# Nanobody variants against a DUF4488 domain-containing protein from Flavobacteriales

The target was a DUF4488 domain-containing protein from a Flavobacteriales bacterium; the sequence shown may be one domain of it. The binder was a nanobody of 118 residues, and both chains are numbered sequentially from their first residue, not by an antibody scheme.

Target sequence: MKRLIFFLTVSVIMTQCANTEKNKKIESFSGWWIYGQGEHIFKEEKSLNEFQIVFLEEENDIELLYLSITEMEYFPMECIMKGYIDNNILKVIDFEITYIQGCGQELE

The nanobody faced a mostly greasy patch with a polar and acidic rim. A target helix supplied Ile62, Leu64, Leu65, Leu67, Ser68 and Ile69. Beside it lay strand residues including Phe55, Asp94, Phe95 and Ile97. Loop residues Glu59, Asp61 and Glu71 added negative charge around the edge.

Everything below comes from computation: the structures were modelled and the effects on binding predicted, with no laboratory measurement behind either.

Starting nanobody sequence: QVQLQESGGGLVQAGGSLRLSCAGSGRTDSILNMAWFRQAPGKEREFVSSIFFENDYTVYRDSVKGRFTIARDNAANAVYLQMNSLKPEDTAVYYCAANLKGKLRLYWGQGTQVTVSS

Predicted starting complex, target first:
Amino acid sequence: MKRLIFFLTVSVIMTQCANTEKNKKIESFSGWWIYGQGEHIFKEEKSLNEFQIVFLEEENDIELLYLSITEMEYFPMECIMKGYIDNNILKVIDFEITYIQGCGQELE
Amino acid sequence: QVQLQESGGGLVQAGGSLRLSCAGSGRTDSILNMAWFRQAPGKEREFVSSIFFENDYTVYRDSVKGRFTIARDNAANAVYLQMNSLKPEDTAVYYCAANLKGKLRLYWGQGTQVTVSS
């Protein structure tokens, strides 16, 4: 009979340790992707802050993809980046081009 | 995914013309743009031209403007690169590439050799 009482006293010490899992909320950021000399920068439209980009999907050809759209280094690509900001770095999982130069009158 | 197949390369004298073709198959409904790149021996692969499928907007590297024309055939999911007034410095392996919506990568063809003799 006295063994059951011993377990009840241990349950009074409750520290609800919340899981500290680093769940990142994926957000969309509108702005400009700028690539040159091996560096990827995102300038956010709302804040005008600049972030270094890290692409979370490993693709060897991300620079060539940029050039297929912009033609040249340092030409700002208007886009939406999907990812999250951590320590002033934008970690990207996806992007979408929001403006294609040229036939802008058609898109006015 | 998408598969790309280039054709139309060959040997031509300076001042001549060639027309490259790139036919796409597979998931071609998601293509955002298609592009031509080229790589000369000992050099890095460089952009040549691209065309956007949404509005047919085209871009060219400066050194080929006025000589090269990119166009597409919507019915065939194909792009063409008409190369006129060819120069020895245009000698390279030409690669077709596709960028698909929502993908952070290029899909590549196997390349076609273009050789311009002086």
């Amino acid at each position: 009979m006295k063994r059951l009482i011993f377990f009840l006293t241990v349950s009074v010490i409750m520290t609800q340790c919340a899981n500290t899992e680093k769940n990142k909320k994926i957000e969309s950021f509108s702005g400009w992707w700028i690539y040159g000399q091996g560096e990827h920068i995102f300038k956010e439209e709302k804040s005008l802050n600049e972030f270094q980009i890290v692409f979370l999907e490993e693709e060897n050809d991300i620079e060539l993809l940029y050039l297929s759209i912009t033609e040249m280094e340092y030409f700002p690509m208007e886009c939406i980046m999907k990812g999250y900001i951590d320590n002033n770095i934008l970690k990207v999982i996806d992007f979408e081009i929001t403006y294609i130069q040229g036939c802008g009158q058609e898109l006015e | 995914q998408v598969q790309l197949q280039e054709s139309g390369g060959g040997l031509v004298q300076a001042g001549g013309s060639l027309r490259l073709s790139c036919a796409g198959s597979g998931r071609t409904d998601s293509i955002l743009n298609m592009a031509w790149f080229r790589q000369a021996p000992g050099k890095e692969r460089e952009f040549v031209s691209s065309i956007f499928f949404e509005n047919d907007y085209t871009v060219y590297r400066d050194s080929v403007k006025g000589r090269f024309t990119i166009a597409r055939d919507n019915a065939a999911n194909a792009v063409y690169l008409q190369m006129n007034s060819l120069k020895p410095e245009d000698t390279a392996v030409y690669y077709c590439a596709a960028n698909l919506k929502g993908k952070l990568r290029l899909y590549w063809g196997q390349g076609t050799q273009v050789t311009v003799s002086s």

In the starting model, the binder's CDR3 did much of the greasy work: its Leu104 and Leu106 covered target helix and strand residues, while its Arg105 paired with the target's Glu59. From CDR1 and CDR2, binder residues Asn33 and Ser50 hydrogen-bonded to the target's Ser68, and Phe52 and Tyr57 packed near the target's Ile100. This design was the first running best.

## Leucine 104 to methionine

Leucine 104 to methionine, compared with the running best, was predicted to preserve affinity for the target, so the starting design stayed in place. Leu104 sat in the binder's CDR3 against the target's Phe55, Ile62, Asp94 and Phe95. Met104 kept most of that surface, giving up Ile62 and picking up Glu57 and Ile93. Elsewhere, the binder's Tyr57 lost its packing on the target's Ile100. Both side chains are nonpolar and similar in size, which probably explains why the exchange looked neutral.

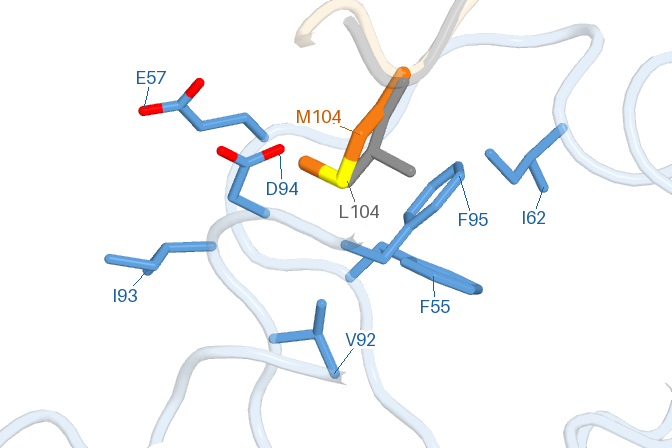
Leucine 104 to methionine in the binder, old side chain gray and new one orange, with target residues including Phe55, Ile93, Asp94 and Phe95 in blue. Here and below, any dashes link polar atoms that lie close in one sampled model; only those that persist from model to model count as bonds in the text.

## Leucine 106 to phenylalanine

With leucine 106 to phenylalanine in place, binding to the target was predicted to be much weaker than for the running best, which remained the starting design. Leu106, also in CDR3, had packed on the target helix at Leu64 and Leu65. The model gave no dependable placement for Phe106, so its new contacts could not be read. Phenylalanine is nonpolar too, but bulkier, and the extra size may have suited this spot poorly.

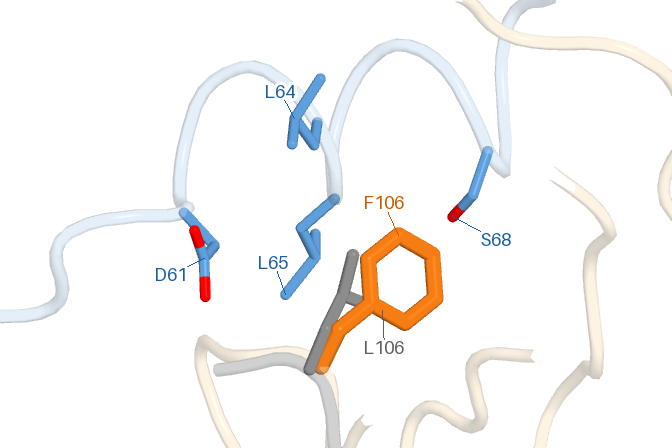
Leucine 106 to phenylalanine in the binder, laid onto the earlier design's pose, beside target residues Asp61, Leu64, Leu65 and Ser68.

## Phenylalanine 52 to arginine

Scoring phenylalanine 52 to arginine suggested much poorer binding to the target, and the starting design was kept. Phe52 belonged to CDR2 and rested its ring on the target's Ile69 and Ile100. No trustworthy position emerged for Arg52. The likely difficulty is that a charged side chain replaced a nonpolar one facing two isoleucines.

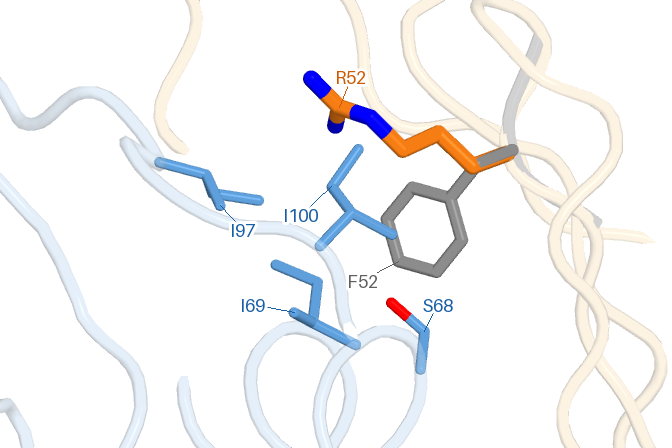
Phenylalanine 52 to arginine in the binder, laid onto the earlier design's pose, beside target residues Ser68, Ile69, Ile97 and Ile100.

## Asparagine 55 to serine

The binder bearing asparagine 55 to serine was predicted to engage the target less tightly than the running best did. The starting design therefore carried on. Asn55, in CDR2, had made only slight contact with the target's Ile100 and Cys103, and the model was unsure where Ser55 belonged. So light a contact does not account for the predicted loss, and the cause stayed open.

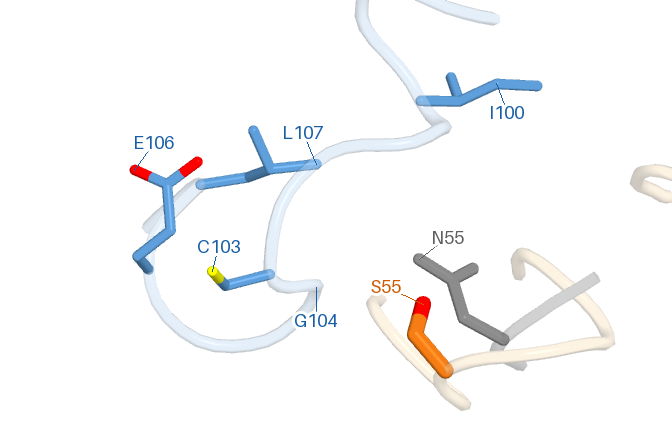
Asparagine 55 to serine in the binder, beside target residues including Ile100, Cys103 and Glu106.

## Phenylalanine 52 to leucine

Phenylalanine 52 to leucine, compared with the running best, was predicted to reduce affinity for the target by a large margin. The running best did not change. This mutant returned to the CDR2 position that packed on the target's Ile69 and Ile100, this time with a nonpolar side chain. Leu52 had no reliable modelled position either. Leucine is smaller than phenylalanine and has no aromatic ring, so greasiness alone was perhaps not enough here.

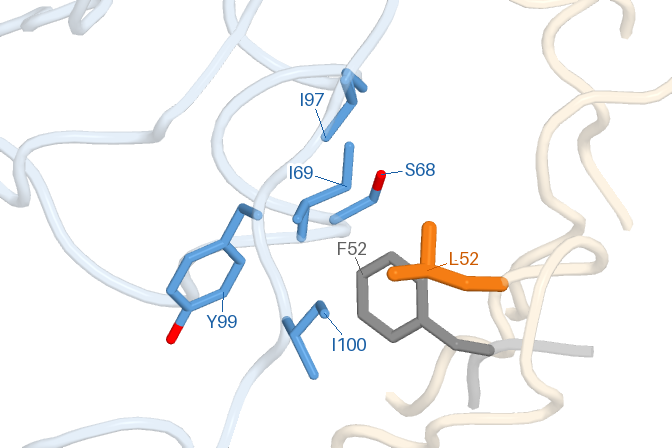
Phenylalanine 52 to leucine in the binder, beside target residues including Ile69, Ile97 and Ile100.

## Asparagine 33 to glycine

With asparagine 33 to glycine in place, binding to the target was predicted to be much weaker than for the running best, still the starting design. Asn33, in CDR1, had hydrogen-bonded to the target's Ser68, both to its backbone and to its side chain. The pose around Gly33 was too uncertain to interpret. Glycine has no side chain with which to make such bonds, and that is the probable reason for the predicted loss.

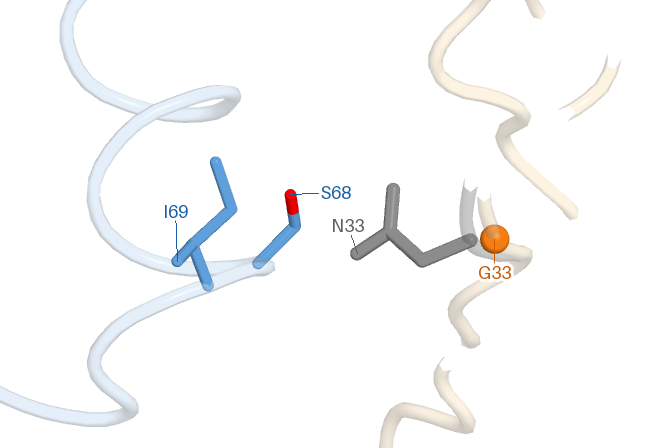
Asparagine 33 to glycine in the binder, laid onto the earlier design's pose, beside target residues Ser68 and Ile69.

## Tyrosine 57 to phenylalanine

Scoring tyrosine 57 to phenylalanine suggested much poorer binding to the target, so the starting design held its place. Tyr57, in CDR2, had packed on the target's Ile100, Gln101 and Gly102. The replacement kept the ring and removed only the hydroxyl group. No confident contacts could be assigned to Phe57, and the original ones showed packing but no hydrogen bond from the hydroxyl. The contacts therefore leave this result unexplained, though the polar group seems to have mattered.

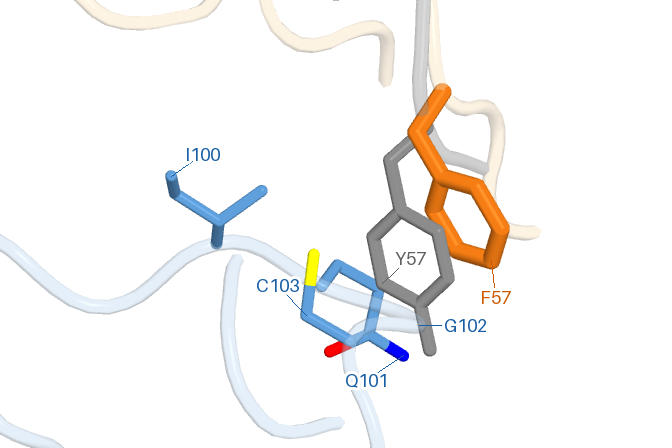
Tyrosine 57 to phenylalanine in the binder, beside target residues Ile100, Gln101, Gly102 and Cys103.

## Arginine 105 to glycine

The binder bearing arginine 105 to glycine was predicted to engage the target far less tightly than the running best did. The starting design again went forward unchanged. Arg105, near the tip of CDR3, had packed on the target's Glu59 and formed a salt bridge with it. Gly105 could not be placed with confidence. Having no charge, it could not pair with Glu59, and losing that attraction probably contributed.

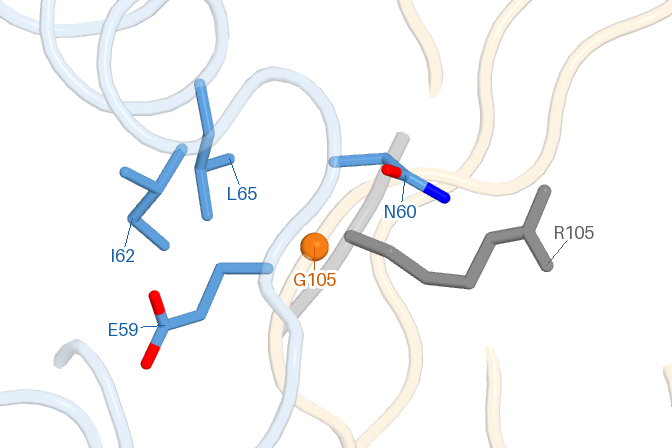
Arginine 105 to glycine in the binder, beside target residues Glu59, Asn60, Ile62 and Leu65.

## Asparagine 99 to histidine

Asparagine 99 to histidine, compared with the running best, was predicted to enhance affinity for the target, and this mutant became the new running best. Asn99, at the start of CDR3, had packed on the target's Leu65 alone. His99 kept that contact and also reached Phe95 on the neighboring strand, while the binder's Leu104 gained packing on the target's Ile93. A plausible reason is that histidine offers a larger, aromatic surface to the greasy patch while keeping some polar character.

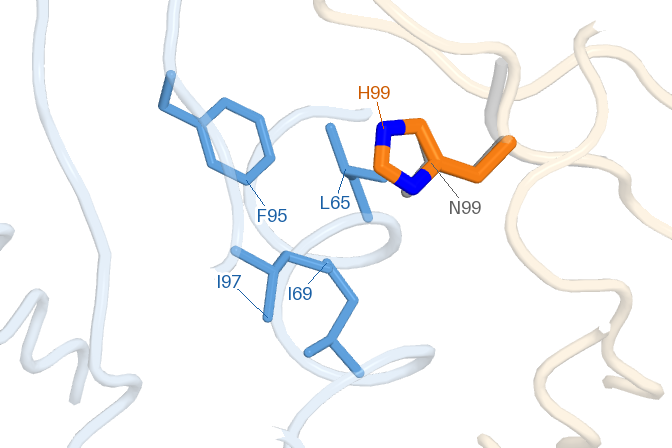
Asparagine 99 to histidine in the binder, beside target residues Leu65, Ile69, Phe95 and Ile97.

## Asparagine 33 to histidine

With asparagine 33 to histidine in place on top of His99, binding to the target was predicted to be stronger than for the running best. The double mutant, His33 with His99, took over that role. Before the change, Asn33 hydrogen-bonded to the target's Ser68. His33 retained a hydrogen bond to Ser68 and added packing on Ile69. Around the target's Glu71 there was a trade: the backbone of the binder's Asp62 gained a hydrogen bond to it, while the binder's Lys65 lost a salt bridge with it. The predicted gain fits a side chain that can both hydrogen-bond and cover a nonpolar neighbor.

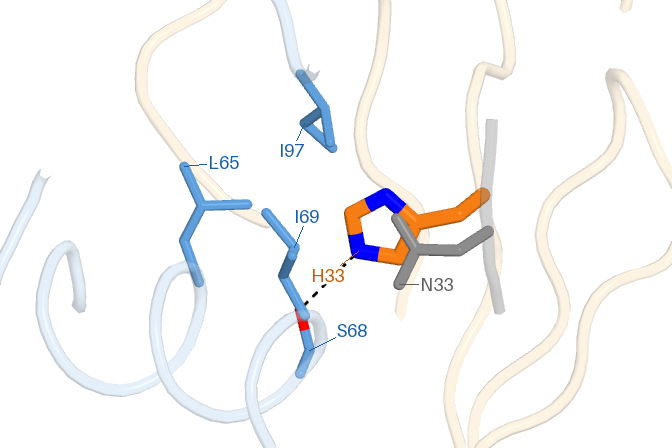
Asparagine 33 to histidine in the binder, beside target residues Leu65, Ser68, Ile69 and Ile97.

## Phenylalanine 52 to arginine, with His33 and His99

Scoring phenylalanine 52 to arginine in this new background suggested much poorer binding to the target, and the double mutant was retained. Here Phe52 packed on the target's Ile69. This time Arg52 could be placed: its side chain hydrogen-bonded to the backbone of the target's Tyr99, but the packing on Ile69 was gone. The binder's Leu104 also lost its contacts with the target's Ile93 and Asp94. One new polar contact apparently did not repay the lost nonpolar packing.

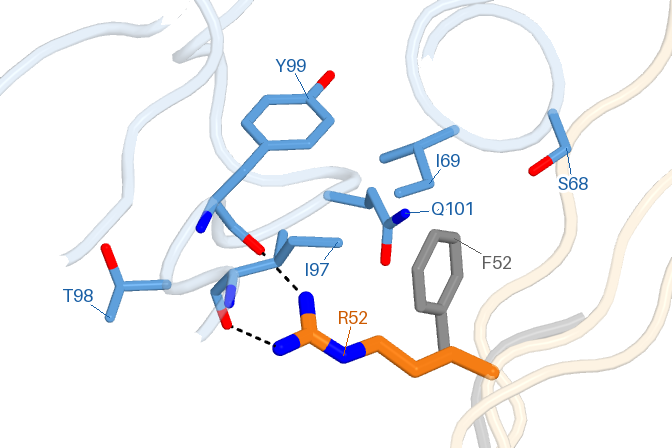
Phenylalanine 52 to arginine in the binder carrying His33 and His99, beside target residues including Ser68, Ile69 and Tyr99.

## Leucine 106 to phenylalanine, with His33 and His99

The binder bearing leucine 106 to phenylalanine was predicted to engage the target less tightly than the running best did, leaving the double mutant in front. Leu106 packed on the target's Leu64 and Leu65. Phe106 kept both and added Ser68, and its backbone hydrogen-bonded to the target's Asp61. Against that, the binder's Phe47 lost its packing on the target's Leu67. On contacts alone the mutant does not look poorer; the bulkier ring may have disturbed its surroundings, but that is only a guess.

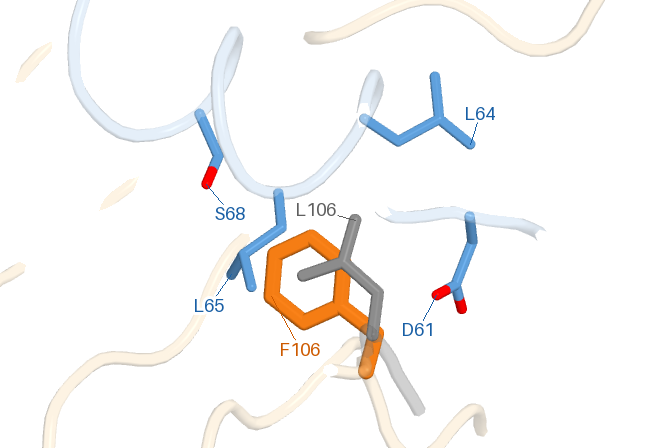
Leucine 106 to phenylalanine in the binder carrying His33 and His99, beside target residues Asp61, Leu64, Leu65 and Ser68.

## Serine 50 to glycine

Serine 50 to glycine, compared with the running best, was predicted to reduce affinity for the target. The double mutant was not displaced. Ser50, in CDR2, used its side chain to hydrogen-bond to the backbone of the target's Ser68. Gly50 made no lasting contact with the target. Two further contacts disappeared: the packing of the binder's Phe47 on Leu67, and the hydrogen bond from the backbone of its Asp62 to Glu71. The missing hydroxyl group is the simplest explanation for the loss at Ser68.

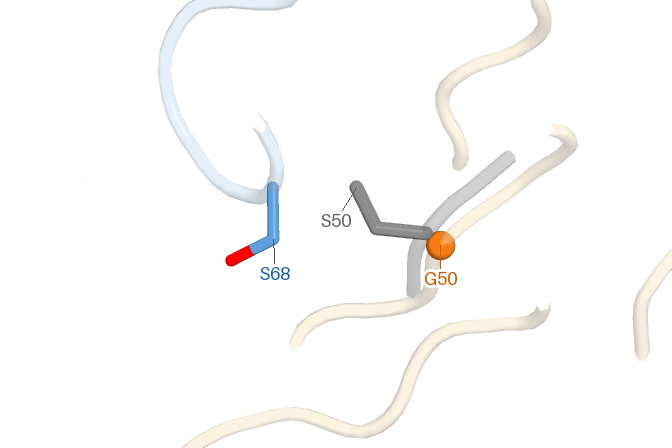
Serine 50 to glycine in the binder, beside target residue Ser68.

## Arginine 105 to glycine, with His33 and His99

With arginine 105 to glycine in place, binding to the target was predicted to be about the same as for the running best, so the double mutant stayed. In this background Arg105 no longer formed the salt bridge with the target's Glu59; it only brushed Asn60 and Leu65. Gly105 made similarly light contact with Asn60, Ile62 and Leu65, and the backbone of the neighboring Leu106 gained a hydrogen bond with the backbone of the target's Asn60. With no salt bridge left to lose, the replacement probably cost little.

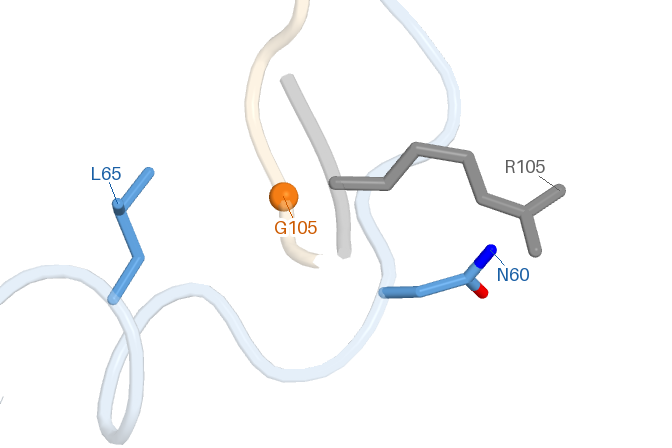
Arginine 105 to glycine in the binder carrying His33 and His99, beside target residues Asn60 and Leu65.

## Histidine 99 to phenylalanine

Scoring histidine 99 to phenylalanine suggested much poorer binding to the target, and His99 was kept. Both side chains packed on the target's Leu65 and Phe95, so the listed contacts do not separate them. What phenylalanine lacks is histidine's polar character, which may be what this position needs alongside its ring.

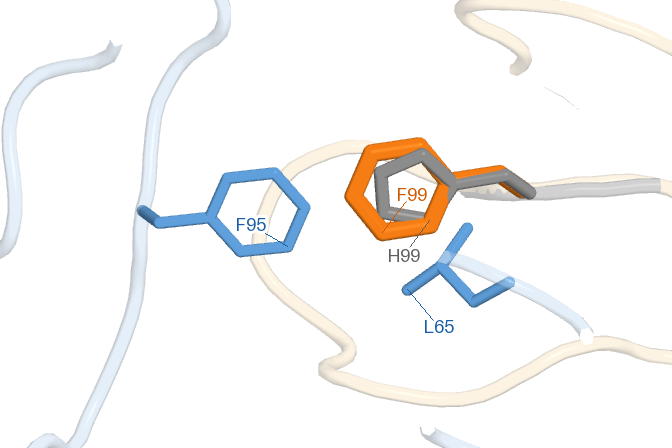
Histidine 99 to phenylalanine in the binder, beside target residues Leu65 and Phe95.

## Leucine 106 to glycine

The binder bearing leucine 106 to glycine was predicted to engage the target far less tightly than the running best did, and the double mutant remained the reference. Leu106 covered the target's Leu64 and Leu65. Gly106 had no dependable pose, but it has no side chain to cover those leucines, which likely explains much of the predicted loss.

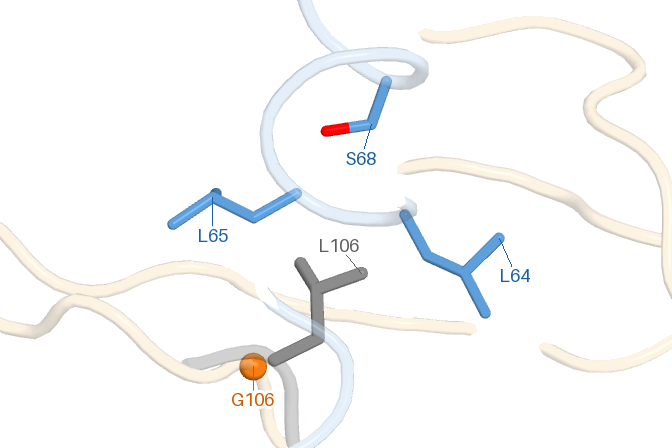
Leucine 106 to glycine in the binder, laid onto the earlier design's pose, beside target residues Leu64, Leu65 and Ser68.

## Arginine 105 to serine

Arginine 105 to serine, compared with the running best, was predicted to preserve affinity for the target, and the double mutant was left as it was. Ser105 touched the target's Asn60 and Leu65 as lightly as Arg105 had, while the binder's Leu104 gained packing on Glu59. A side chain with so little contact probably had little to lose.

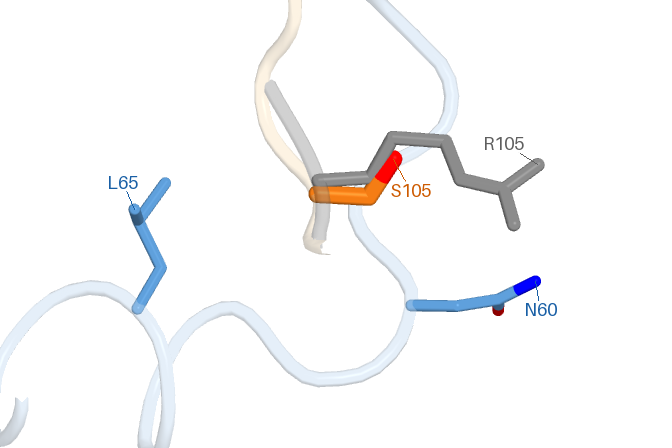
Arginine 105 to serine in the binder, beside target residues Asn60 and Leu65.

## The best design

The overall best was the starting nanobody with two replacements, asparagine 33 to histidine and asparagine 99 to histidine. It was predicted to bind far better than the start, although its modelled interface deserves only moderate confidence.

Final nanobody sequence: QVQLQESGGGLVQAGGSLRLSCAGSGRTDSILHMAWFRQAPGKEREFVSSIFFENDYTVYRDSVKGRFTIARDNAANAVYLQMNSLKPEDTAVYYCAAHLKGKLRLYWGQGTQVTVSS

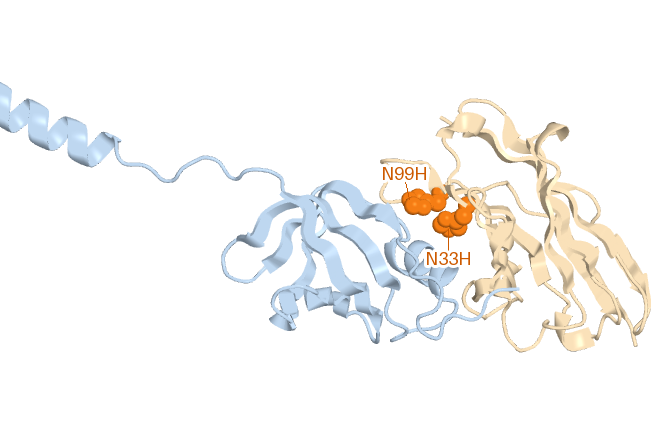
The whole final complex, with the target pale blue, the binder pale orange and the side chains that differ from the start shown as orange spheres.

## What this target wants from a binder

The predictions favor a binder that covers the greasy helix and strand while hydrogen-bonding to the target's Ser68. Position 33 appears to need a side chain that can make that bond; histidine, which also packed on Ile69, was preferred to asparagine, and glycine fared badly. Serine at 50 supports the same spot and was preferred to glycine.

At position 99, histidine was favored over both asparagine and phenylalanine, which points to a ring with some polarity rather than a purely greasy one. Position 52 seems to want phenylalanine itself, since leucine and arginine were both predicted to be much poorer. Position 106 favors leucine: glycine leaves the target's leucines uncovered, and phenylalanine was disfavored in both backgrounds. At position 104, methionine looked as good as leucine, at least in the starting design.

Position 105 depends on its surroundings. Arginine seemed valuable while it paired with the target's Glu59, yet glycine and serine looked equivalent once that pairing was absent. Tyrosine 57 and asparagine 55 were also preferred to their replacements, for reasons the contacts do not settle.

The predictions advise against glycine where a side chain bonds or packs, and against charge at position 52. One weakness remains in the final model: the binder's Asp62 lies close to the target's Glu71, and like charges repel. No replacement of Asp62 was modelled, so whether changing it would help is an open question.